# Reading a minibinder interface, edit by edit

The target is an HTH marR-type domain-containing protein from Bacillales.

Target sequence: MNMKRNDYHLDDSLGYKLFQASRLMNSRLNRNFKDNDFNLSYEQWQVLSRLFDEDGQTQNQLAIRNERDQAGISRLIDNLIKRNLVRRVPQKDDRRVNLIYLTEETKAVQHELEALATMTINQASMNIDPKELEITLRILDQIRKNLE

Starting minibinder: SRVEYNVENAKRQIEVFIEAVRFHLEAIIELTRELAKAGGEERERIRRKLEQAKKNLARSFRILGQLFRSDLQSIREAMKQEREERRRRGQ

Here is the predicted structure of the unmutated complex.
């Protein structure tokens, strides 16, 4: 039985466009970091960026804020510790809880990391009207809210 | 306009990057002073920190070059787009 196709086309779909845009932005960020002797994934950068905003967070706080499970965030943090980018410190009032802090080496290069992240965004946003970019960001926020 | 937006964006990036360069230069100056006074194993620890601060400064200038090239490309593309839009409106 031949069924009439709907109007769905993968290349024009919202899901495919979001997937490809995200993949390409992540790849460009990784390249921009690597070209400057920073070996960071986008996920590792997300953790560091959260700590630049507020140092001394728990693994649970970082997991929630980055929308990742505990196993995934734990692996990211362990790798960052091995590379001396962050350190784990027992909380003074409850030593069963560990806080994650930036090392001095990481703090020293905050501006460089943020500049490369901003450069990546500017490369991706070339020829996009800033007003249309603002609308797009609001639309992406609404999509997330609808699916939460 | 997009050209004006991209120029102001580039200016902000350069201003922020000047602070990064100042930070690394101040670290080099301080560590050089400490090295002059240090001996033993402390001297070797300070020497390694000084070498890292020098590497950080050199990297900062490489990143500045990359930012400049990226910003110029964005400005050129915005100028091209504005010329295209004017041509369409004039027809």
């Amino acid at each position: 039985m031949n069924m009439k196709r709907n109007d769905y086309h993968l290349d024009d779909s919202l899901g495919y466009k979001l997937f490809q845009a995200s993949r390409l932005m992540n790849s460009r960020l990784n390249r921009n970091f690597k070209d400057n002797d920073f070996n960071l994934s986008y996920e590792q950068w997300q953790v560091l960026s959260r700590l630049f905003d507020e140092d001394g967070q728990t693994q649970n706080q970082l997991a929630i804020r980055n929308e990742r499970d505990q196993a995934g965030i734990s692996r990211l943090i362990d790798n960052l510790i091995k590379r001396n980018l962050v350190r784990r410190v027992p909380q003074k009032d409850d030593r069963r809880v560990n806080l994650i802090y930036l090392t001095e080496e990481t703090k020293a290069v905050q501006h460089e990391l943020e500049a490369l992240a901003t450069m990546t965004i500017n490369q991706a946003s070339m020829n996009i009207d800033p007003k249309e970019l603002e609308i797009t960001l609001r639309i992406l926020d609404q999509i997330r809210k609808n699916l939460e | 306009s997009r050209v004006e937006y991209n120029v102001e964006n580039a200016k902000r990036q350069i201003e922020v990057f000047i602070e990064a360069v100042r930070f690394h230069l101040e670290a080099i100056i301080e560590l050089t002073r400490e090295l002059a006074k240090a001996g033993g194993e402390e001297r070797e620890r300070i020497r390694r920190k000084l070498e890292q601060a020098k590497k950080n400064l050199a990297r900062s200038f490489r990143i500045l070059g990359q930012l400049f090239r990226s910003d110029l490309q964005s400005i050129r593309e915005a100028m091209k787009q504005e010329r295209e839009e004017r041509r369409r409106r004039g027809q």

Every structure and outcome here is a computed prediction, with no laboratory measurement behind it.

## Trial 1: Q66Y/S74T

On the binder's second helix, Gln66 hydrogen-bonds to target Asn36 and rests against Met119, while Ser74 grazes target Asn122 and Met126. If we introduce Q66Y/S74T, should we expect an improvement?

No, expect a decline, so the starting design remains the incumbent. Tyr66 touches a broader patch and hydrogen-bonds to target Asn32 and Asp35, while Thr74 only brushes target Met126. Losing the Asn36 bond may matter, but either edit could be responsible.

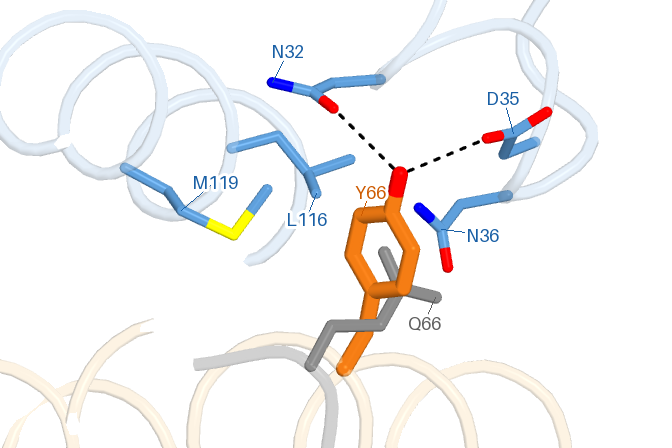
Q66Y beside target Asn32, Asp35, Asn36, Leu116 and Met119, with the old side chain gray, the new one orange and target residues blue. Here and below, any dashes link polar atoms that lie close in one sampled model; the text follows the consensus of the predictions, so the two can differ.

## Trial 2: A20L/S60K

Binder Ala20, on the first helix, sits against target His111, and binder Ser60 hydrogen-bonds to target Glu112. Where does A20L/S60K stand in predicted binding?

Far behind the incumbent. No reliable bound arrangement emerges, so there are no new contacts to read. Both side chains grow, and crowding could outweigh any attraction between lysine and glutamate.

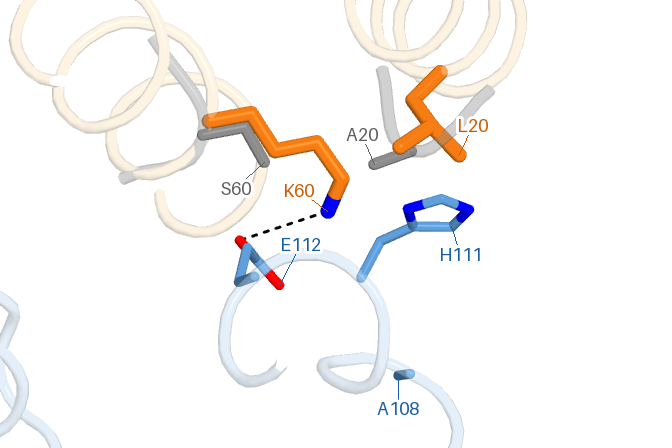
S60K and A20L near target Ala108, His111 and Glu112.

## Trial 3: A20T/N56I

Binder Ala20 meets target His111, while binder Asn56 skims target Ala108, Val109 and Glu112. Is A20T/N56I likely to make the binder stickier?

No, it is predicted to be much less sticky. Thr20 keeps target His111 and Ile56 settles on target Val109, but binder Phe23 leaves target Ala108. A branched residue at position 20 may shift the first helix, though neither edit is tested alone.

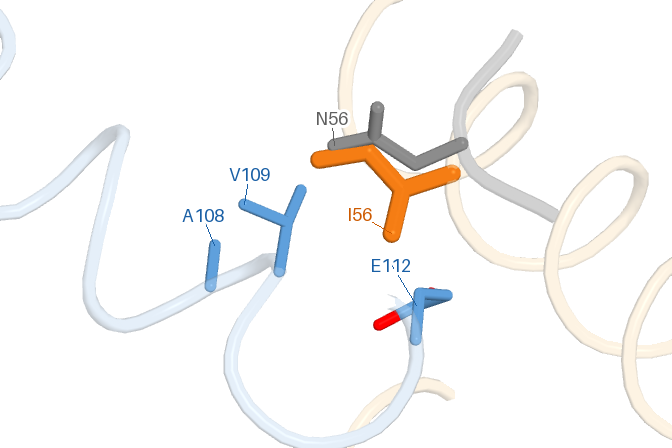
N56I with target Ala108, Val109 and Glu112.

## Trial 4: F23Y

Binder Phe23 lies against target Ala108. Does F23Y weaken predicted binding?

No, modelled binding looks unaffected, and the incumbent keeps phenylalanine. Tyr23 makes the same contact, suggesting that the ring does the packing and the hydroxyl adds little.

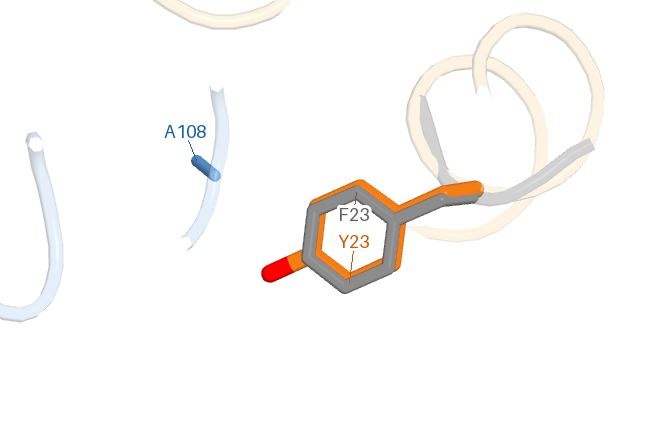
F23Y next to target Ala108.

## Trial 5: E19D/H24R

Binder Glu19 just reaches target His111, and binder His24 both packs against and hydrogen-bonds to target Glu112. Does E19D/H24R leave predicted binding unchanged?

No, computed binding drops sharply. Arg24 forms a salt bridge with target Glu112 and bonds to the Ala108 backbone, while Asp19 has no lasting contact. Binder Asp71 gains a bond to target Asn122, but binder Phe23 and Gln81 lose their packing. Accommodating the long arginine may displace the binder, although the shortened acid could share the blame.

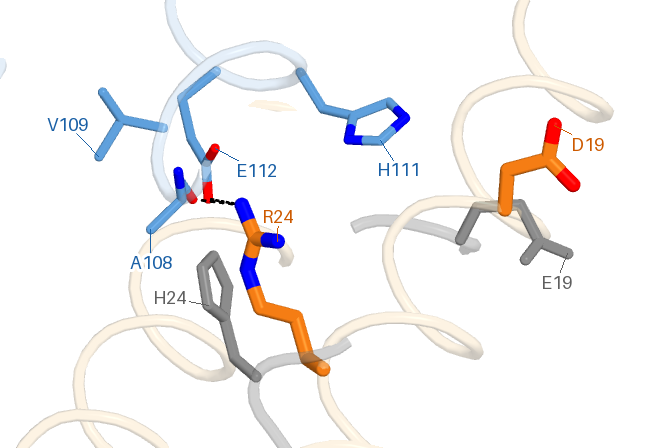
H24R and E19D with target Ala108, Val109, His111 and Glu112.

## Trial 6: R2L

Binder Arg2 hovers at the edge of the target stretch from Asn127 to Pro130. Weaker or stronger in prediction: the binder with R2L?

Stronger, as modelled, and R2L joins the incumbent. Leu2 packs against target Asn127, although binder Ser60 loses its bond to target Glu112. A compact, uncharged side chain may settle against this loop more readily than arginine.

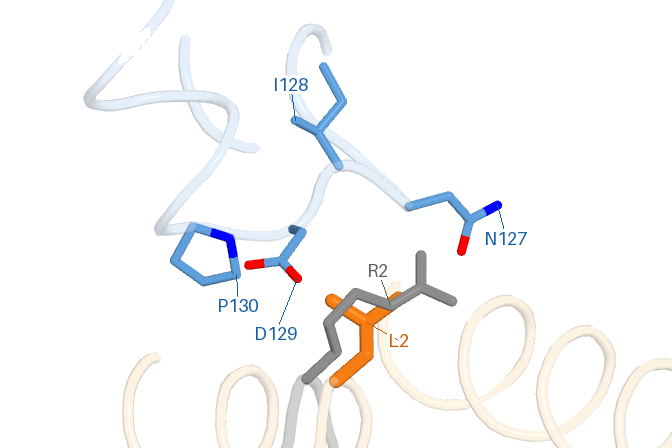
R2L beside target Asn127, Ile128, Asp129 and Pro130.

## Trial 7: R59F/I63R

Binder Arg59 leans on target Asn36 and Phe38 and bonds to the Asn36 backbone. Binder Ile63 nestles among target Asn36, Glu112 and Leu116. If we introduce R59F/I63R, should we expect an improvement?

No, expect a steep decline. The binder cannot be placed with confidence. Forcing a long, charged side chain toward target Leu116 is a plausible cause, but Phe59 also gives up arginine's hydrogen bonding.

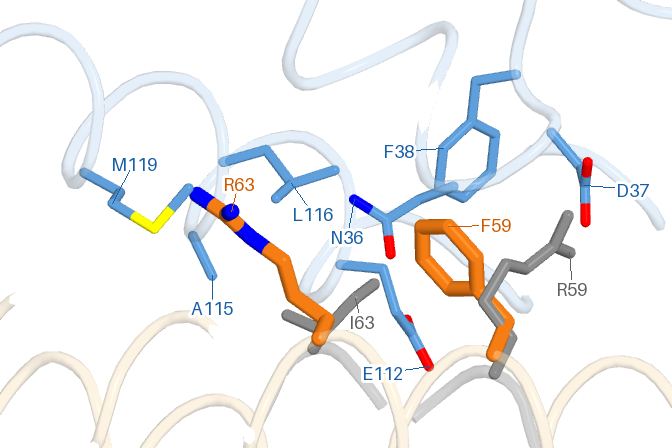
R59F and I63R laid onto the incumbent's pose, near target Asn36, Phe38, Glu112 and Leu116.

## Trial 8: Y5L/L67V

Binder Tyr5 touches target Pro130, and binder Leu67 spans target Ala115 and Met119. Where does Y5L/L67V stand in predicted binding?

Level with the incumbent, which stays. Leu5 retains target Pro130, while Val67 reaches only target Met119. Binder Phe17 slips off target Glu112, but binder Ser60 bonds to it again and binder Val16 meets target His111, so gains may offset losses.

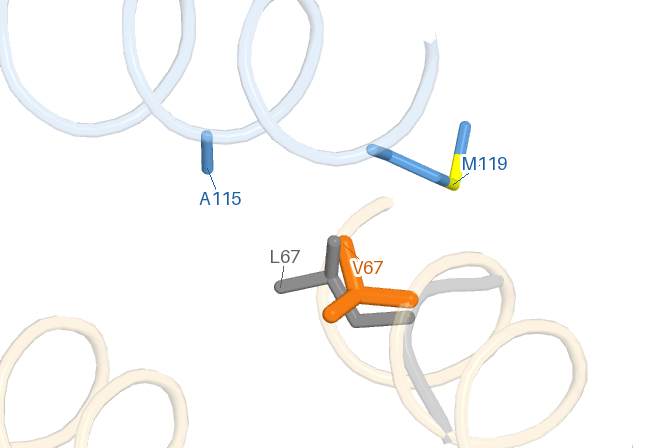
L67V with target Ala115 and Met119.

## Trial 9: I63V

Binder Ile63 contacts target Asn36, Glu112 and Leu116. Is I63V, which removes one carbon, likely to make the binder stickier?

No, it is predicted to be far less sticky. Val63 keeps the same partners, and binder Arg59 stops packing against target Asn36 while other contacts appear. The contacts do not explain so large a drop; perhaps valine leaves the space underfilled.

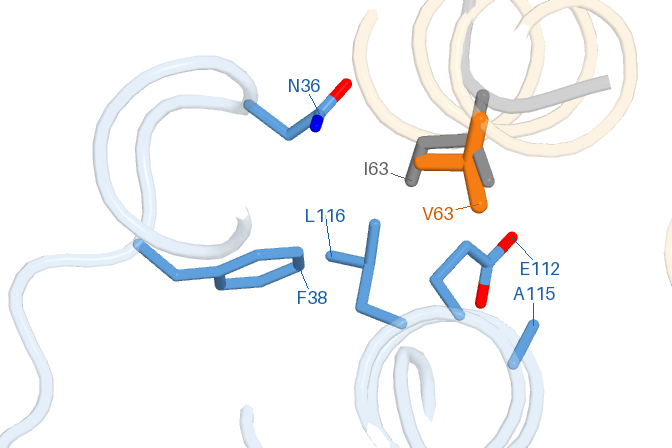
I63V among target Asn36, Phe38, Glu112, Ala115 and Leu116.

## Trial 10: L2H

Binder Leu2 rests on target Asn127. Does L2H weaken predicted binding?

Yes, it does, and leucine stays. His2 moves to target Asp129, while binder Gln13 gains target Thr118 and binder Ser60 bonds to target Glu112. The rigid ring may suit this loop less well, though the contacts give no clear reason.

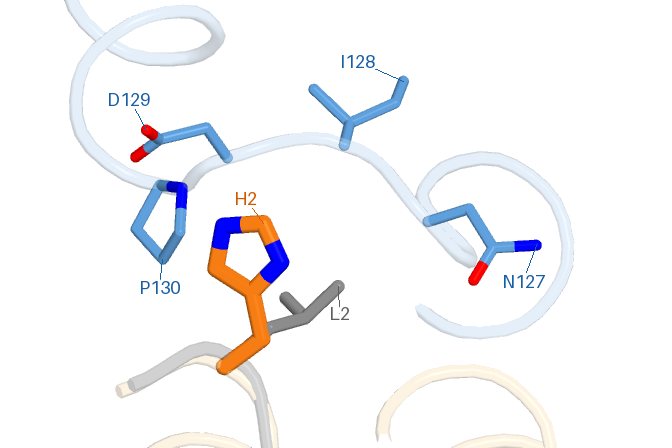
L2H near target Asn127, Ile128, Asp129 and Pro130.

## Trial 11: H24N/S70N

Binder His24 hydrogen-bonds to target Glu112, and binder Ser70 touches target Met119. Does H24N/S70N leave predicted binding unchanged?

No, computed binding falls a long way. Asn70 keeps target Met119, but Asn24 scarcely reaches target Glu112, which instead engages binder Arg59 and Ser60. Losing histidine's bond may be costly, as may placing a polar amide against methionine.

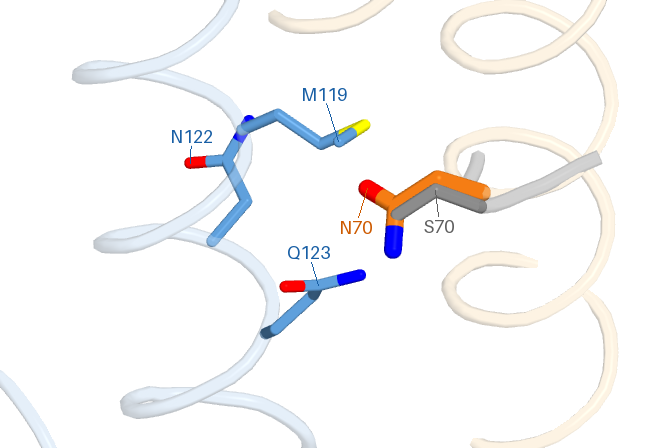
S70N with target Met119, Asn122 and Gln123.

## Trial 12: I63V/L64F

Binder Ile63 sits among target Asn36, Glu112 and Leu116, while binder Leu64 makes no consistent target contact. Weaker or stronger in prediction: the binder with I63V/L64F?

Stronger, as computed, and both edits enter the incumbent. Val63 keeps its partners, and Phe64 reaches target His111 and Ala115. Nearby, binder Phe17 loses its packing, while binder Val16 meets target His111 and binder Ser60 bonds to target Glu112.

Because I63V alone does much worse on the same incumbent, L64F earns the credit. Its larger ring probably fills space that leucine cannot reach. Whether it would also help beside binder Ile63 is untested.

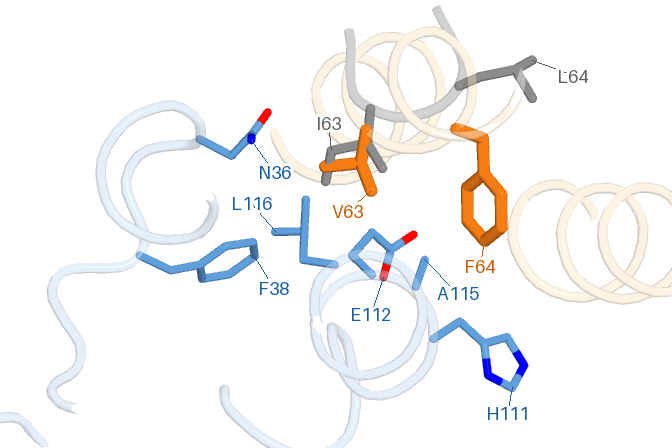
I63V and L64F with target Asn36, His111, Glu112, Ala115 and Leu116.

## Trial 13: Q81N

Binder Gln81 lies against target Asn127. If we introduce Q81N, should we expect an improvement?

No, expect no meaningful change, and the incumbent stands. The shorter Asn81 hardly reaches that target residue, which suggests the contact contributes little.

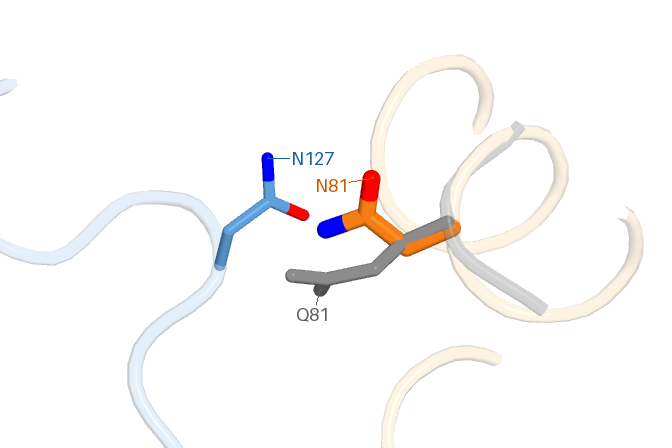
Q81N beside target Asn127.

## Trial 14: Q81R

Binder Gln81 again starts against target Asn127. Where does Q81R stand in predicted binding?

Level with the incumbent, so glutamine stays. Arg81 keeps the packing and adds a hydrogen bond to the target's Asn127 backbone. That bond may only repay the cost of displacing water and ordering a flexible side chain.

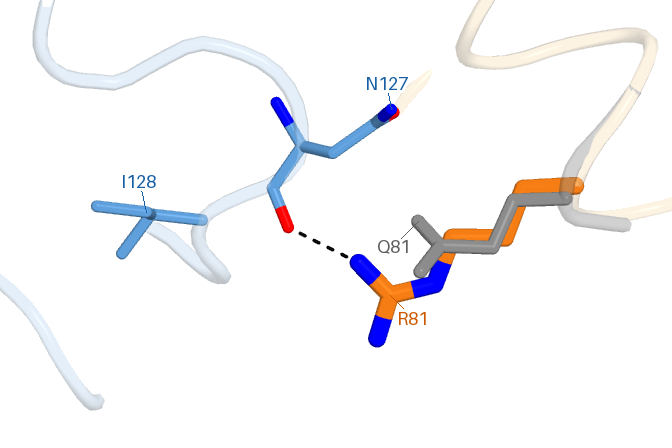
Q81R with target Asn127 and Ile128.

## Trial 15: R59L/S70V

Binder Arg59 bonds to the target backbone at Asn36 and Asp37 and leans on Phe38. Binder Ser70 touches target Met119. Is R59L/S70V likely to make the binder stickier?

Yes, it is predicted to be stickier, and both edits carry forward. Leu59 packs against target Phe38 and Glu112, and Val70 covers target Met119, Asn122 and Gln123. Binder Leu67 and Gln73 gain target Thr118 and Met126, respectively. Broader nonpolar packing seems to outweigh the lost bonds, though each edit's share is unknown.

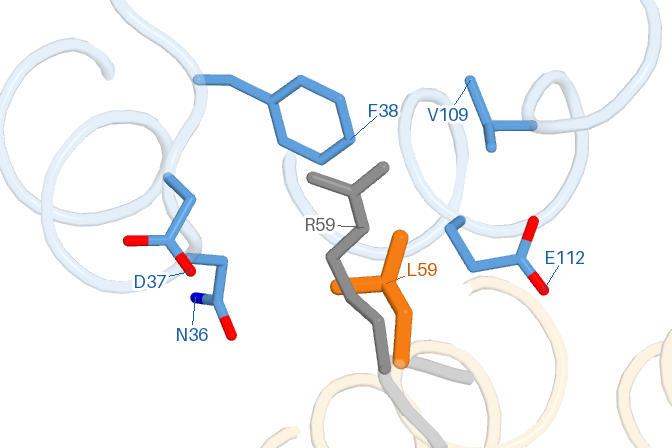
R59L near target Asn36, Asp37, Phe38, Val109 and Glu112.

## Trial 16: A20H/A78L

Binder Ala20 sits against target His111, and binder Ala78 grazes target Asn127. Does A20H/A78L weaken predicted binding?

Yes, severely. Leu78 remains peripheral, while His20 touches target His111 and Glu112. Binder Val16, Phe23 and Leu67 lose target His111, Ala108 and Ala115, respectively. Bulk at position 20 probably pries the surfaces apart, which fits the leucine and threonine variants too, though each carries a second edit.

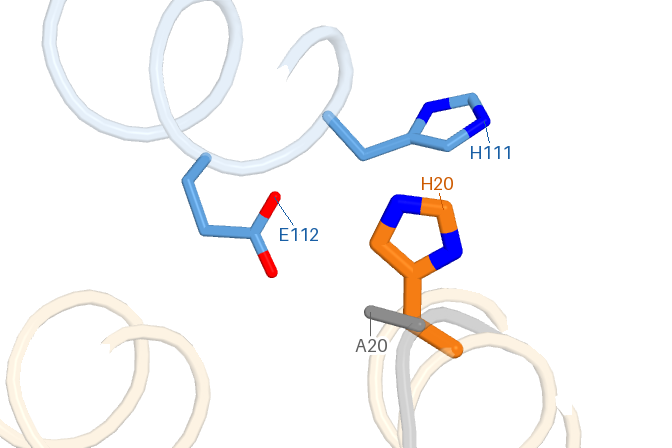
A20H with target His111 and Glu112.

## Trial 17: V63K/L67M

Binder Val63 meets target Asn36, Glu112 and Leu116, and binder Leu67 covers target Ala115, Thr118 and Met119. Does V63K/L67M leave predicted binding unchanged?

No, computed binding plunges, and no dependable complex emerges. As with arginine at position 63, burying a long, charged side chain is the suspected cause, although the methionine may contribute.

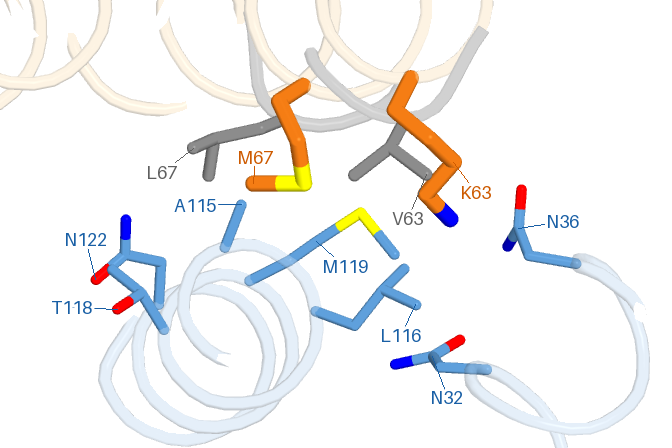
V63K and L67M laid onto the incumbent's pose, near target Asn36, Ala115, Leu116, Thr118 and Met119.

## Trial 18: L2E

Binder Leu2 contacts target Asn127. Weaker or stronger in prediction: the binder with L2E?

Neither, as modelled, so leucine remains. Glu2 finds target Pro130 instead. Position 2 apparently need not be hydrophobic, and the contacts do not explain why glutamate is tolerated when arginine and histidine trail leucine.

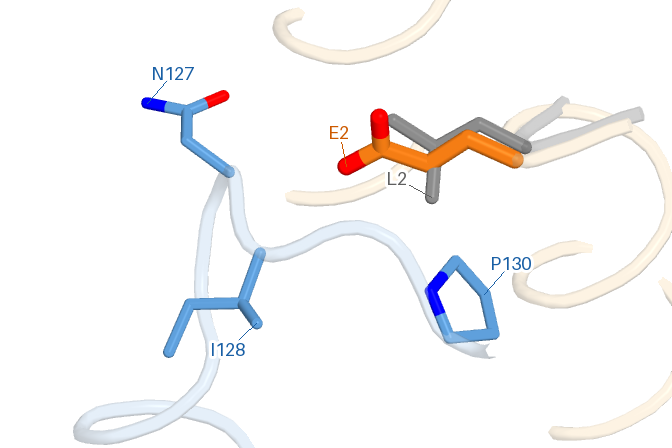
L2E beside target Asn127, Ile128 and Pro130.

## Trial 19: L67E

Binder Leu67 lies across target Ala115, Thr118 and Met119. If we introduce L67E, should we expect an improvement?

No, expect a decline. Glu67 still touches target Ala115 and Met119, but binder Phe64 loses its packing and binder Val63 leaves target Asn36. A carboxylate on this largely nonpolar patch probably pays for shedding water and unsettles its neighbours.

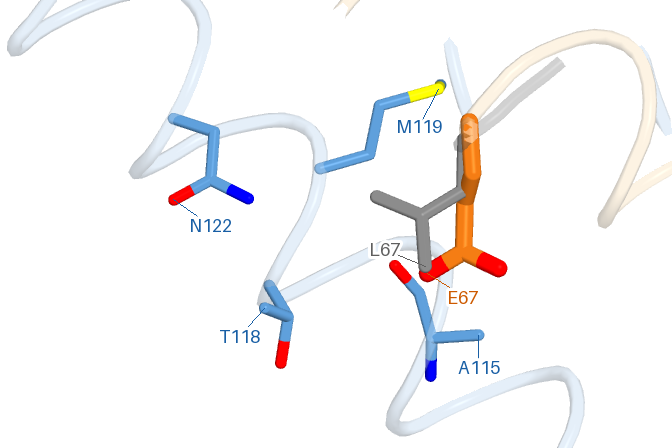
L67E with target Ala115, Thr118, Met119 and Asn122.

## The resulting design

The best design in the series comes from trial 15. It carries R2L/R59L/I63V/L64F/S70V and ranks far above the start in predicted binding.

Final sequence: SLVEYNVENAKRQIEVFIEAVRFHLEAIIELTRELAKAGGEERERIRRKLEQAKKNLALSFRVFGQLFRVDLQSIREAMKQEREERRRRGQ

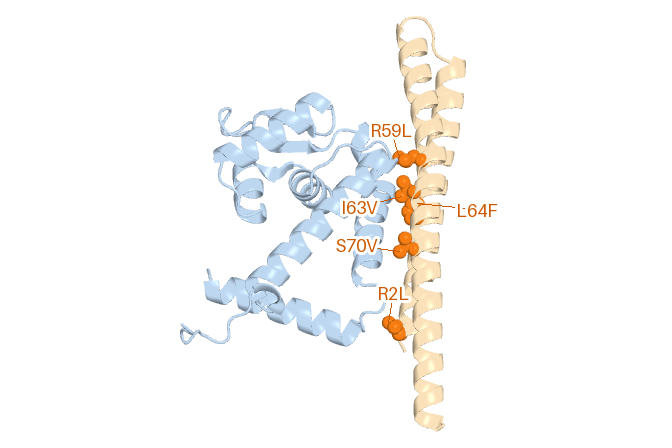
The whole final complex, with the target pale blue, the binder pale orange and side chains that differ from the start as orange spheres.

## What does this target want from a binder?

The predictions favor a nonpolar face on the binder's second helix, laid along the target helix from His111 to Gln123 and against nearby Asn36 and Phe38. The clearest support is for an aromatic ring at binder position 64, reaching target His111 and Ala115. Around it, the favored binder residues are aliphatic: Leu59 and Val70 as a pair, Leu67, and a branched residue at 63, where valine succeeds only alongside Phe64.

Polar contacts border that face in the best model. Binder His24 and Ser60 hydrogen-bond to target Glu112, binder Gln66 to target Asn36, and binder Asp71 to target Asn122. Binder position 20 appears to need a side chain as small as alanine. There is more freedom elsewhere on the binder: Leu or Glu at 2, Phe or Tyr at 23, and Gln, Asn or Arg at 81.

The predictions disfavor glutamate at binder position 67 and, on the evidence of paired edits, positive charge at 63, bulk at 20, and replacing His24 or Gln66. Overall, they favor a close fit over extra hydrogen bonds or salt bridges gained at the expense of neighbouring packing.